Designing a nanobody against a DUF317 domain protein

We start with a nanobody of 118 residues, sitting with all three of its CDR loops against the strands of its target, a DUF317 domain-containing protein from Pseudonocardiaceae. Every structure and every effect on binding here is a computed estimate, plausible perhaps, but never measured.

The target sequence: MTGHSGDEAHEQVHRLIDRGWSFVGTPTQGLLLRCYDASDAVDTLEVPATGDCLAWRTHVDGTGERVTWRSRGSLDDCVRALLELPEPTEHGRSGSAPERPS

The starting nanobody: EVQLLESGGGEVQPGGSLRLSCAASGFTFPAPLMHWYRQAPGKQREWVSTINLAGSALYAESVKGRFTISRDNAKNTLYLQMSSLRAEDTAVYYCARLHPGEGFQWVWGQGTLVTVKP

In silico complex, binder last:
């Protein structure tokens, strides 16, 4: 067993990059995201320096941002969950403006 | 502590322009989505615009074509360029983000007042 879990982390991150995810990070921590159809939905993975990773999906509509799915765990758990998550359903082109909250 | 601070509000004539800014601090990661909301006197707070980390944006129909949202990720700063302002744009403008902390919580700024003289 290697002492270099970073190699596994790089492999997991590359699996997401191959699926069109972008890496955006600070010098100490990483953030990965995938945007669908001009911000209608966004998948995000936070990889902190310590502790659990957090993955989630949000949608943006006339009431703003809404979390529709989340998963917390190891990097491997979160990447596996994200890779198994179906892509958001496309609503078609007519839904360009969100409704206002009532 | 996690904070958002708006600035740039003021009085302006109809047809005028203003640029709002929102400085973000206390965050470990930049927000995947940042938002502008506004609240006019006697009305509920309403969504104005959203921008993602890649710079793609959505707008409420009432402001489309007149307002432009942008962000500078290196400075953790969100902007709203407002032009062709109308009396109905008078409101307190808030920047906001959904923070993934414990249980996903909205973080709001204090607001900055925009007054368009009738």

Numbering runs sequentially along each chain and follows no antibody scheme. In the binder's CDR1, Phe29 lies against target Gln29, Glu46 and Pro48, Pro30 meets target Leu31, and Pro32 rests on target Thr44 and Trp56. Binder Leu33 touches target Val42 and Glu65, and that glutamate also forms a hydrogen bond with binder His35. From the framework, Tyr37 hydrogen-bonds to the backbone of target Thr63.

In CDR2, Leu53 covers target Val24 and Leu31, while Leu58 meets target Ser39 and Val60. CDR3 sets Pro100 against target Leu54 and lays Phe104 across target Leu54, Trp56, Val67 and Arg70, with binder Leu98 and Trp106 beside target Glu65. Each variant is made from the best design so far, which we call the parent, and is compared with it.

1. Following F29I/G103D, the target is predicted to be bound about as well as by the parent. The binder's new Ile29 keeps target Glu46 but trades Gln29 and Pro48 for target Leu31, which binder Pro32 now reaches too. Binder position 103 only grazes target Arg70, whether as glycine or aspartate, so the added charge finds no salt bridge. Gains and losses may roughly cancel, and we keep the starting design.

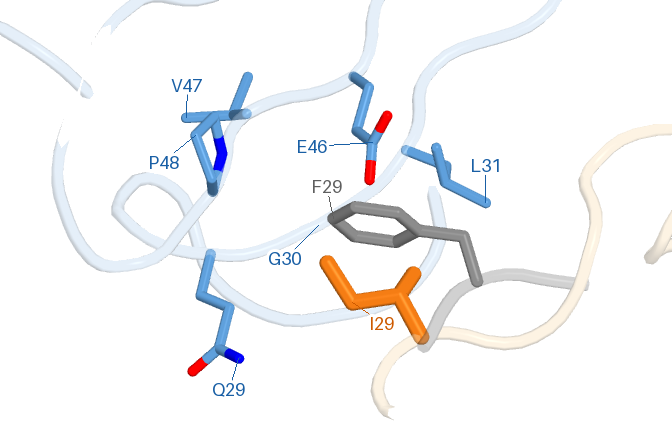
F29I among target Gln29, Leu31, Glu46 and Pro48, with the old side chain gray, the new one orange and target residues blue. These views use one predicted model apiece and draw its polar contacts as dashes; the text goes by what most predictions agree on, which may be fewer bonds.

2. Modeling suggests that, upon L33Y/A54F, the binder gains a great deal of affinity. Its Tyr33 keeps the leucine's contacts with target Val42 and Glu65, adds Thr58 and Val60, and hydrogen-bonds to the target backbone at Asp40 and Ala41. Binder Ala54 has no steady partner, whereas Phe54 reaches target Ser22, Leu33 and Cys35. The pose shifts, bringing binder Pro32 to target Leu33 and binder Leu58 to target Asp40. Both rings plausibly cover surface that the smaller side chains leave open, though we cannot divide the credit. This variant becomes the parent.

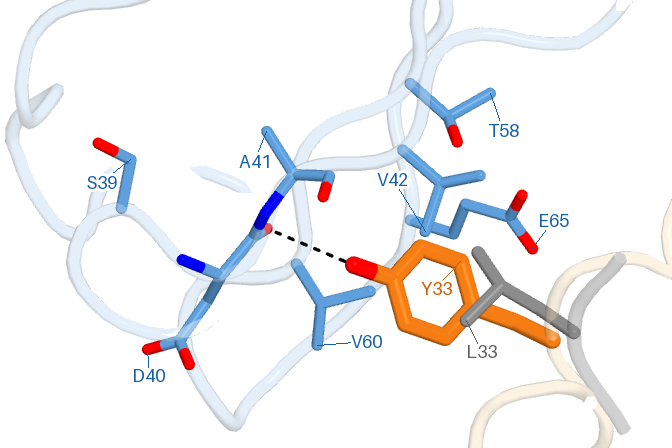
L33Y with target Asp40, Ala41, Val42, Thr58, Val60 and Glu65.

3. In the F104M/V107K variant, the modelled bond with the target is much weaker than in the parent. There, binder Phe104 lies against target Trp56, Val67 and Arg70, while binder Val107 makes no lasting contact. The variant cannot be placed reliably, so we have no new contacts to inspect. Losing the flat ring is a reasonable suspect, but the lysine may contribute. Neither replacement is kept.

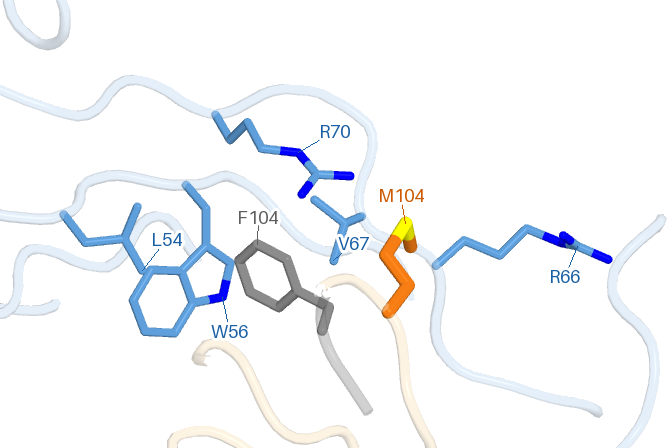
F104M laid onto the parent's pose, beside target Leu54, Trp56, Val67 and Arg70.

4. P32R/P100S is expected to leave the binder holding the target far less tightly. Binder Pro32 touches target Leu33, Thr44 and Trp56, of which arginine retains only Trp56. Binder Pro100 also rests on that tryptophan, while the serine merely brushes target Val42, and the nanobody takes up a different pose. Removing two prolines may loosen both loops as well as their nonpolar contacts. The parent stays.

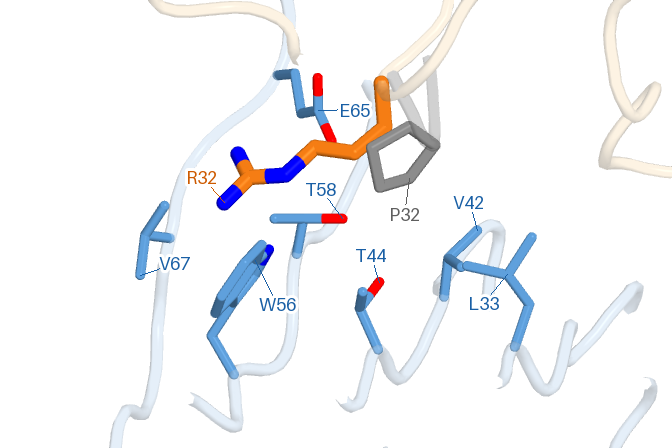
P32R near target Leu33, Val42, Thr44 and Trp56.

5. Following F29L, the prediction is that the target will be bound much worse than by the parent. Binder Phe29 sits against target Gly30, Leu31 and Glu46, and with leucine the model settles on no dependable arrangement. Hydrophobic character alone seems insufficient. Isoleucine is tolerated in variant 1, however, with a different parent and a second replacement, so the demand may depend on both shape and pose. We keep Phe29.

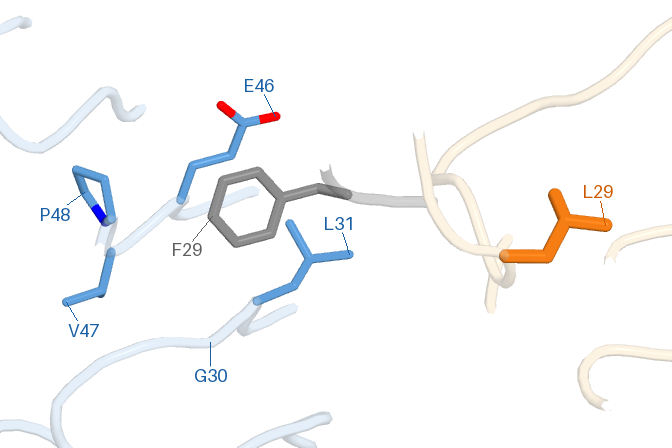
F29L laid onto the parent's pose, with target Gly30, Leu31, Glu46 and Pro48.

6. Modeling suggests that, upon P100I, the binder loses much of its affinity. Isoleucine keeps the proline's contact with target Trp56 and adds target Leu54, as does binder Phe104. Over in CDR1, though, Pro32 leaves target Trp56, and Tyr33 loses its hydrogen bond to the backbone of target Ala41. Proline may hold CDR3 in a shape that lets the neighboring loop seat properly. The replacement is dropped.

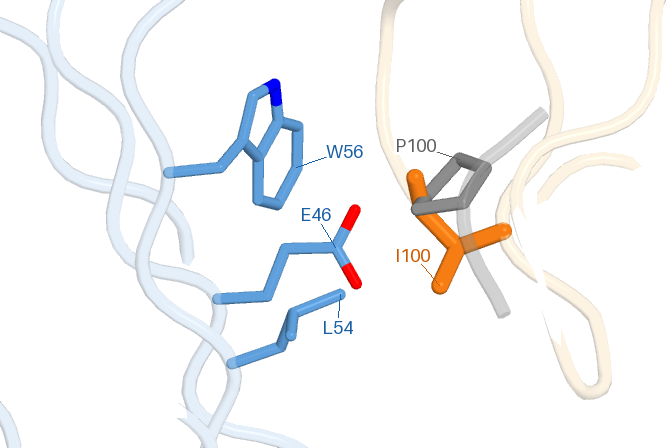
P100I beside target Glu46, Leu54 and Trp56.

7. In the L98Y variant, binding is computed to be far weaker than in the parent. Binder Leu98 lies against target Glu65, and the tyrosine version has no trustworthy placement. Several binder side chains already gather around that glutamate, so a long, rigid ring may not fit, although we have no contacts to confirm it. Leu98 stays in the binder.

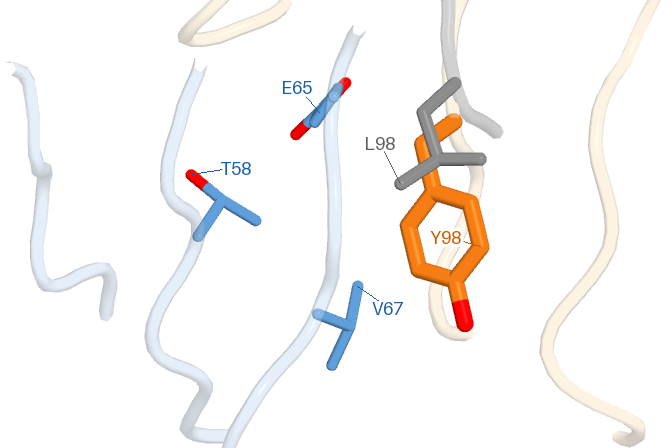
L98Y with target Thr58, Glu65 and Val67.

8. F29V/V107T probably leaves the binder attached much less tightly, according to the model. The parent's Phe29 covers target Gly30, Leu31 and Glu46, its Val107 has no regular partner, and the variant's position on the target is uncertain. Variant 5 makes us suspect the loss of the ring, but this pair does not isolate it. We take neither replacement.

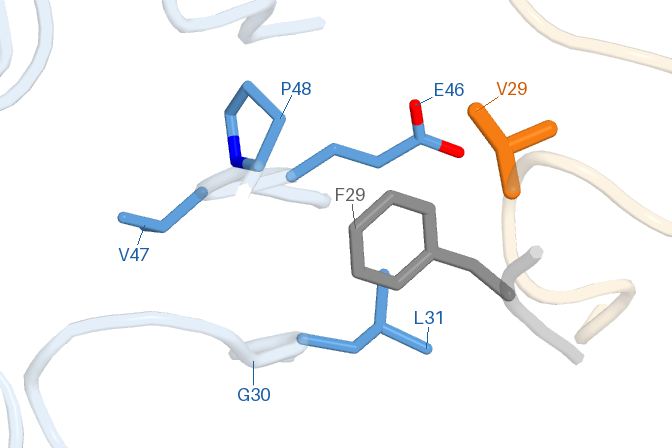
F29V laid onto the parent's pose, near target Gly30, Leu31, Glu46 and Pro48.

9. Following L58K, the target is predicted to be bound better than by the parent. Binder Leu58 touches target Asp40 and Val60, which puts a nonpolar side chain against a carboxylate. Lysine gives up Val60 but still lies along Asp40 and forms a salt bridge with it. Elsewhere, binder Pro100 gains target Leu54, and binder Thr50 loses target Val60. Matching the charge is the likely benefit, and this variant, carrying L33Y/A54F/L58K, becomes the parent.

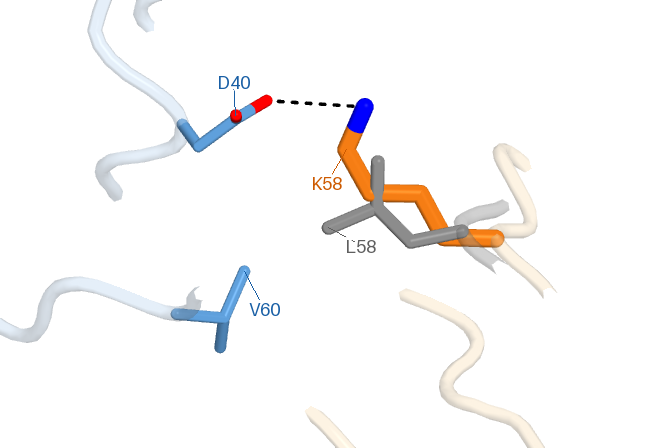
L58K beside target Asp40 and Val60.

10. Modeling suggests that, upon F29A, the binder loses affinity. In this parent, Phe29 spans target Gln29, Gly30, Leu31, Glu46 and Pro48, and alanine reaches only Leu31. The uncovered surface plausibly accounts for the loss. Notice, though, that the larger leucine costs more in the previous parent, so size alone does not order these results. The parent is unchanged.

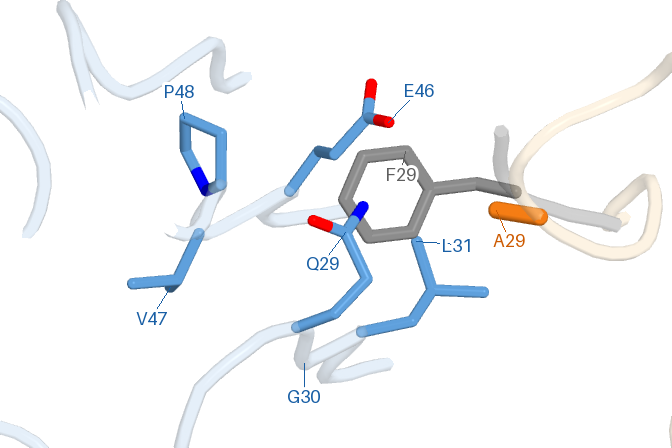
F29A among target Gln29, Gly30, Leu31, Glu46 and Pro48.

11. In the Y33F/F104V variant, the predicted bond with the target is weaker than in the parent. Binder Phe33 touches target Val42, Val60 and Glu65 just as the tyrosine does, whose earlier hydrogen bonds are not seen in this parent. Binder Val104 keeps target Val67 and Arg70 but misses Trp56. Binder Leu53 also loses target Val24, while binder Thr50 and Phe54 gain target Val60 and Leu33, respectively. The missing contact between aromatic rings is a tempting explanation, but the lost hydroxyl may matter too. We keep the parent.

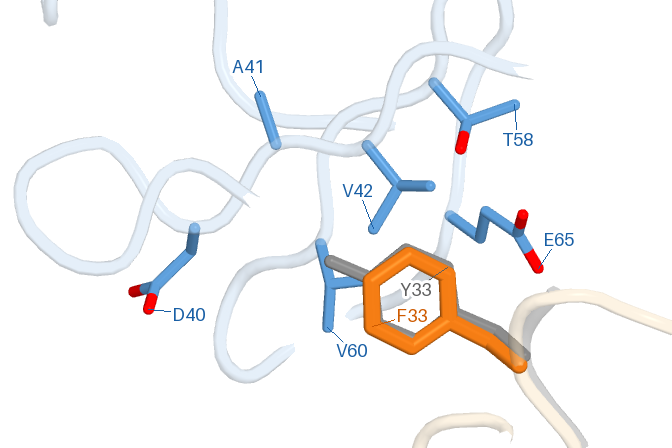
Y33F with target Asp40, Ala41, Val42, Val60 and Glu65.

12. W106A is expected to leave the binder holding the target about as tightly. Binder Trp106 touches target Glu65 and Pro98, whereas alanine makes no steady contact. The hydrogen bond from binder Tyr37 to target Thr63 also goes, while binder Thr50 picks up target Val60 and binder Phe104 picks up target Leu54. Even a large interface residue can apparently be dispensable, or its loss offset. With no clear gain, the parent stays.

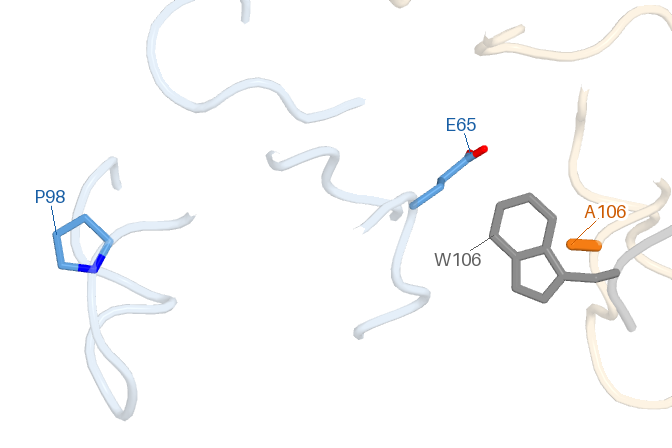
W106A near target Glu65 and Pro98.

13. Following Q105T, the model has the target bound about as well as by the parent. Neither glutamine nor threonine at this binder position engages the target consistently. It lies between two contacting residues of CDR3, but presumably faces solvent, where either polar side chain is comfortable. We do not carry the replacement forward.

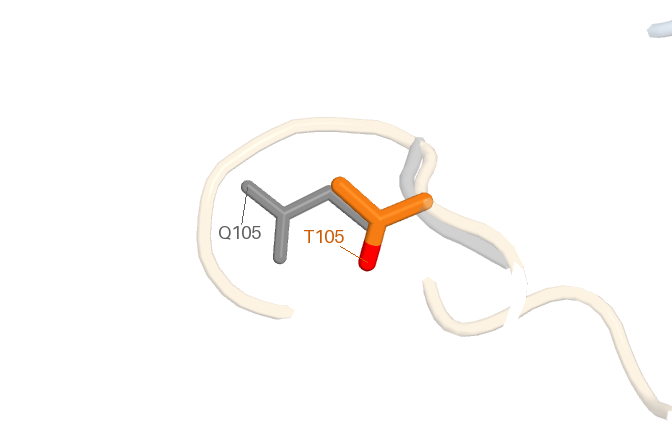
Q105T, with no target residue close enough to be drawn.

14. Modeling suggests that, upon F104Y, the binder loses affinity for the target. Tyrosine meets the same target residues as phenylalanine, Trp56, Val67 and Arg70, and binder Phe54 even gains target Leu33. The contacts do not explain this loss. One possibility is that the hydroxyl is awkward to accommodate on a largely nonpolar patch. The binder keeps Phe104.

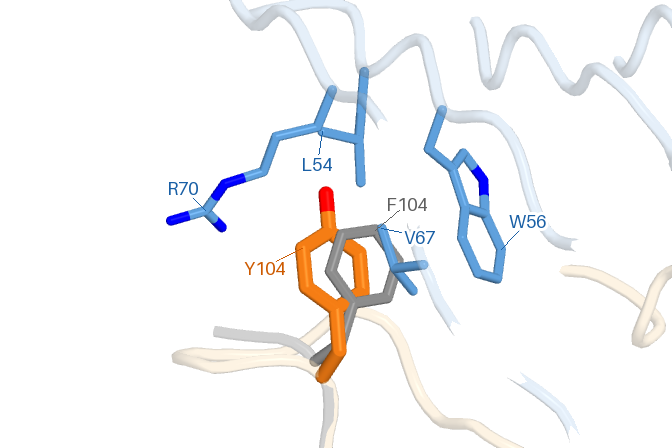
F104Y against target Leu54, Trp56, Val67 and Arg70.

15. In the P100Y variant, the computed bond with the target is much weaker than in the parent. Binder Pro100 touches both target Leu54 and Trp56, while tyrosine holds only Leu54. New contacts from binder Thr50 to target Val60 and from binder Phe54 to target Leu33 do not make up for it. Together with P100I, this suggests a need for proline's compact ring or its constrained backbone. The parent stands.

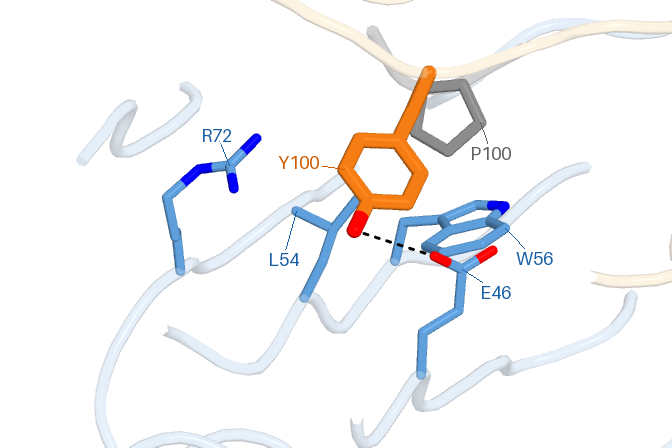
P100Y with target Glu46, Leu54, Trp56 and Arg72.

16. K58F is predicted to leave the binder gripping the target far less tightly. The salt bridge to target Asp40 disappears, and the ring lies on target Val60 instead. Binder Thr50 gains that valine and binder Phe104 gains target Leu54, but in CDR1, Pro30 and Pro32 come away from target Leu31 and Trp56, respectively. Since leucine and phenylalanine both trail lysine, charge pairing seems more useful here than nonpolar bulk. The binder keeps Lys58.

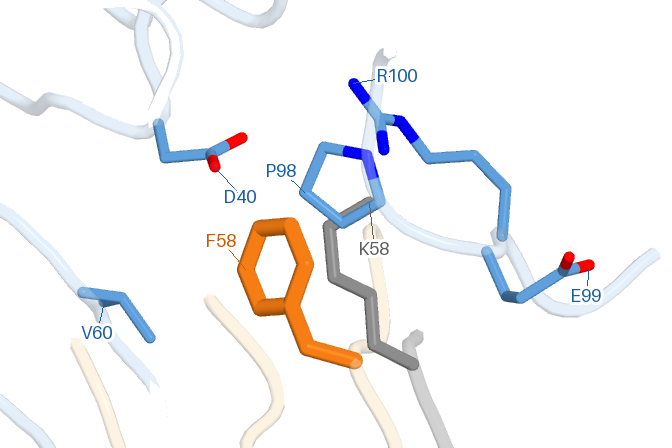
K58F near target Asp40, Val60, Pro98, Glu99 and Arg100.

17. Following P32N, the target is expected to be bound much worse than by the parent. Binder Pro32 rests against target Trp56, and with asparagine no reliable complex emerges. Proline sits well on aromatic faces and stiffens a loop, and a flexible polar residue probably gives up both advantages. That fits variant 4, and this time the replacement is tested alone. We discard it.

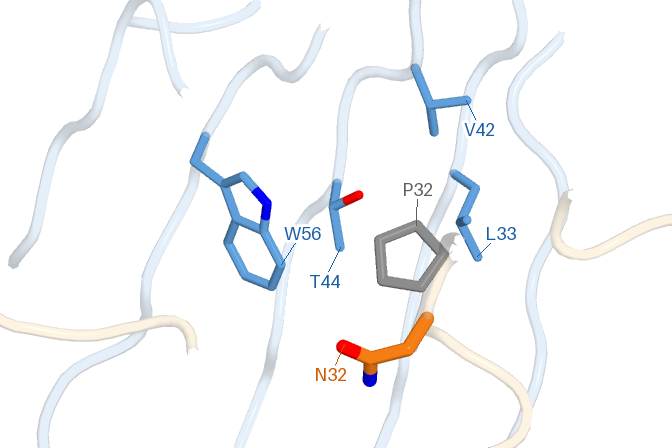
P32N laid onto the parent's pose, beside target Leu33, Val42, Thr44 and Trp56.

18. Modeling suggests that, upon F29V/F104Y, the binder suffers a large loss of affinity. Of the broad patch under binder Phe29, valine retains only target Gln29. Binder Tyr104 keeps target Trp56 and Arg70, exchanges Val67 for Leu54, and hydrogen-bonds to the backbone of target Ala55. Among other shifts, binder Thr28 gains a hydrogen bond to target Gln29, while binder Pro32 and Phe54 lose target Trp56 and Ser22, respectively. The new hydrogen bonds apparently cannot repay the lost packing, and neither replacement is kept.

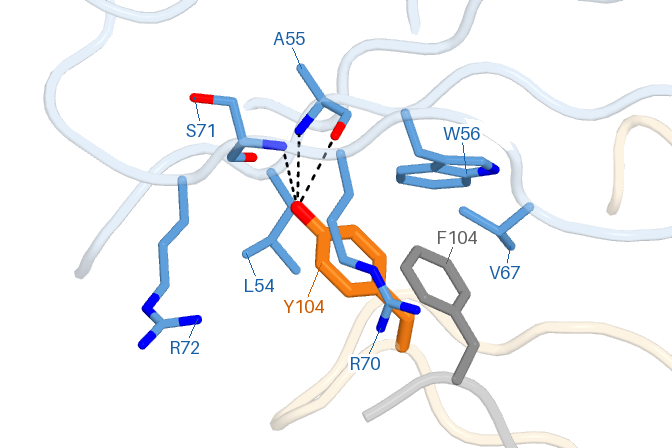
F104Y with target Leu54, Ala55, Trp56, Val67 and Arg70.

19. In the W106K variant, the modelled bond with the target is about as strong as in the parent. Lysine gives up the tryptophan's contacts with target Glu65 and Pro98 and forms no steady salt bridge to the glutamate. Binder Tyr37 again loses its hydrogen bond to target Thr63, and target Leu54 passes from binder Pro100 to binder Phe104. As with alanine, the position appears tolerant, and the parent stays.

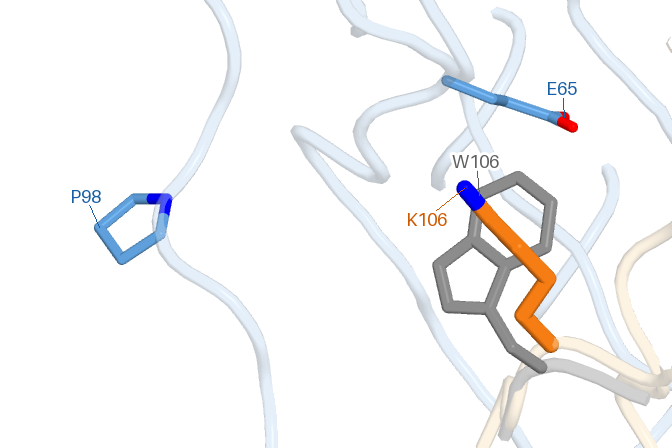
W106K near target Glu65 and Pro98.

The best design overall is variant 9, carrying L33Y/A54F/L58K, and it is predicted to bind far better than the starting nanobody.

Its sequence: EVQLLESGGGEVQPGGSLRLSCAASGFTFPAPYMHWYRQAPGKQREWVSTINLFGSAKYAESVKGRFTISRDNAKNTLYLQMSSLRAEDTAVYYCARLHPGEGFQWVWGQGTLVTVKP

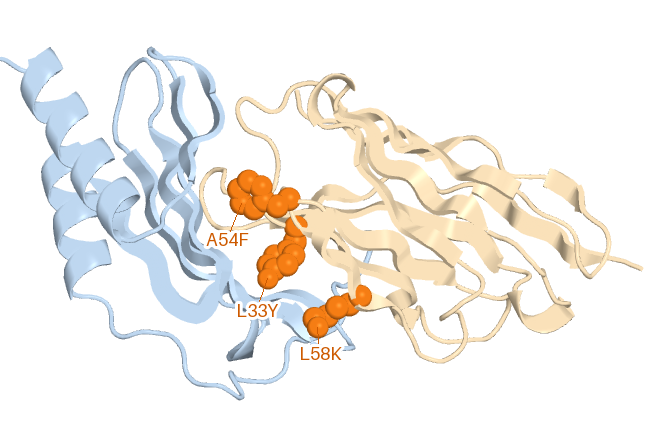
The final complex, with the target pale blue, the binder pale orange and the side chains from L33Y/A54F/L58K as orange spheres.

The model places this design with confidence, and the framework takes part alongside the loops. Binder Trp47 lies against target Gly62 and Thr63, while binder Tyr37, Arg45, Tyr94, Trp108 and Gln110 meet the target loop around Pro98 and Arg100. No variant replaces these binder residues, or His35 with its hydrogen bond to target Glu65, so their importance remains open.

So what does this target want from a binder? The predictions favor aromatic side chains spread across its strands: binder Phe29 over the patch around target Leu31 and Glu46, binder Phe104 over target Trp56, Val67 and Arg70, and, as a pair, binder Tyr33 by target Val42 and Val60 with binder Phe54 by target Ser22 and Cys35. They favor prolines at binder positions 32 and 100, both against target Trp56, a leucine at binder position 98 beside target Glu65, and a lysine at binder position 58 to pair with target Asp40.

The same predictions argue against replacing either proline, putting a large ring at binder position 58 or 98, or adding a hydroxyl to binder Phe104. Giving up that ring also looks risky, as does shrinking binder Phe29 once Tyr33 and Phe54 are in place. Binder positions 105 and 106, and perhaps 103, accept the replacements tried with little predicted change, so they offer room to vary while the aromatic contacts, the two prolines and the salt bridge are preserved.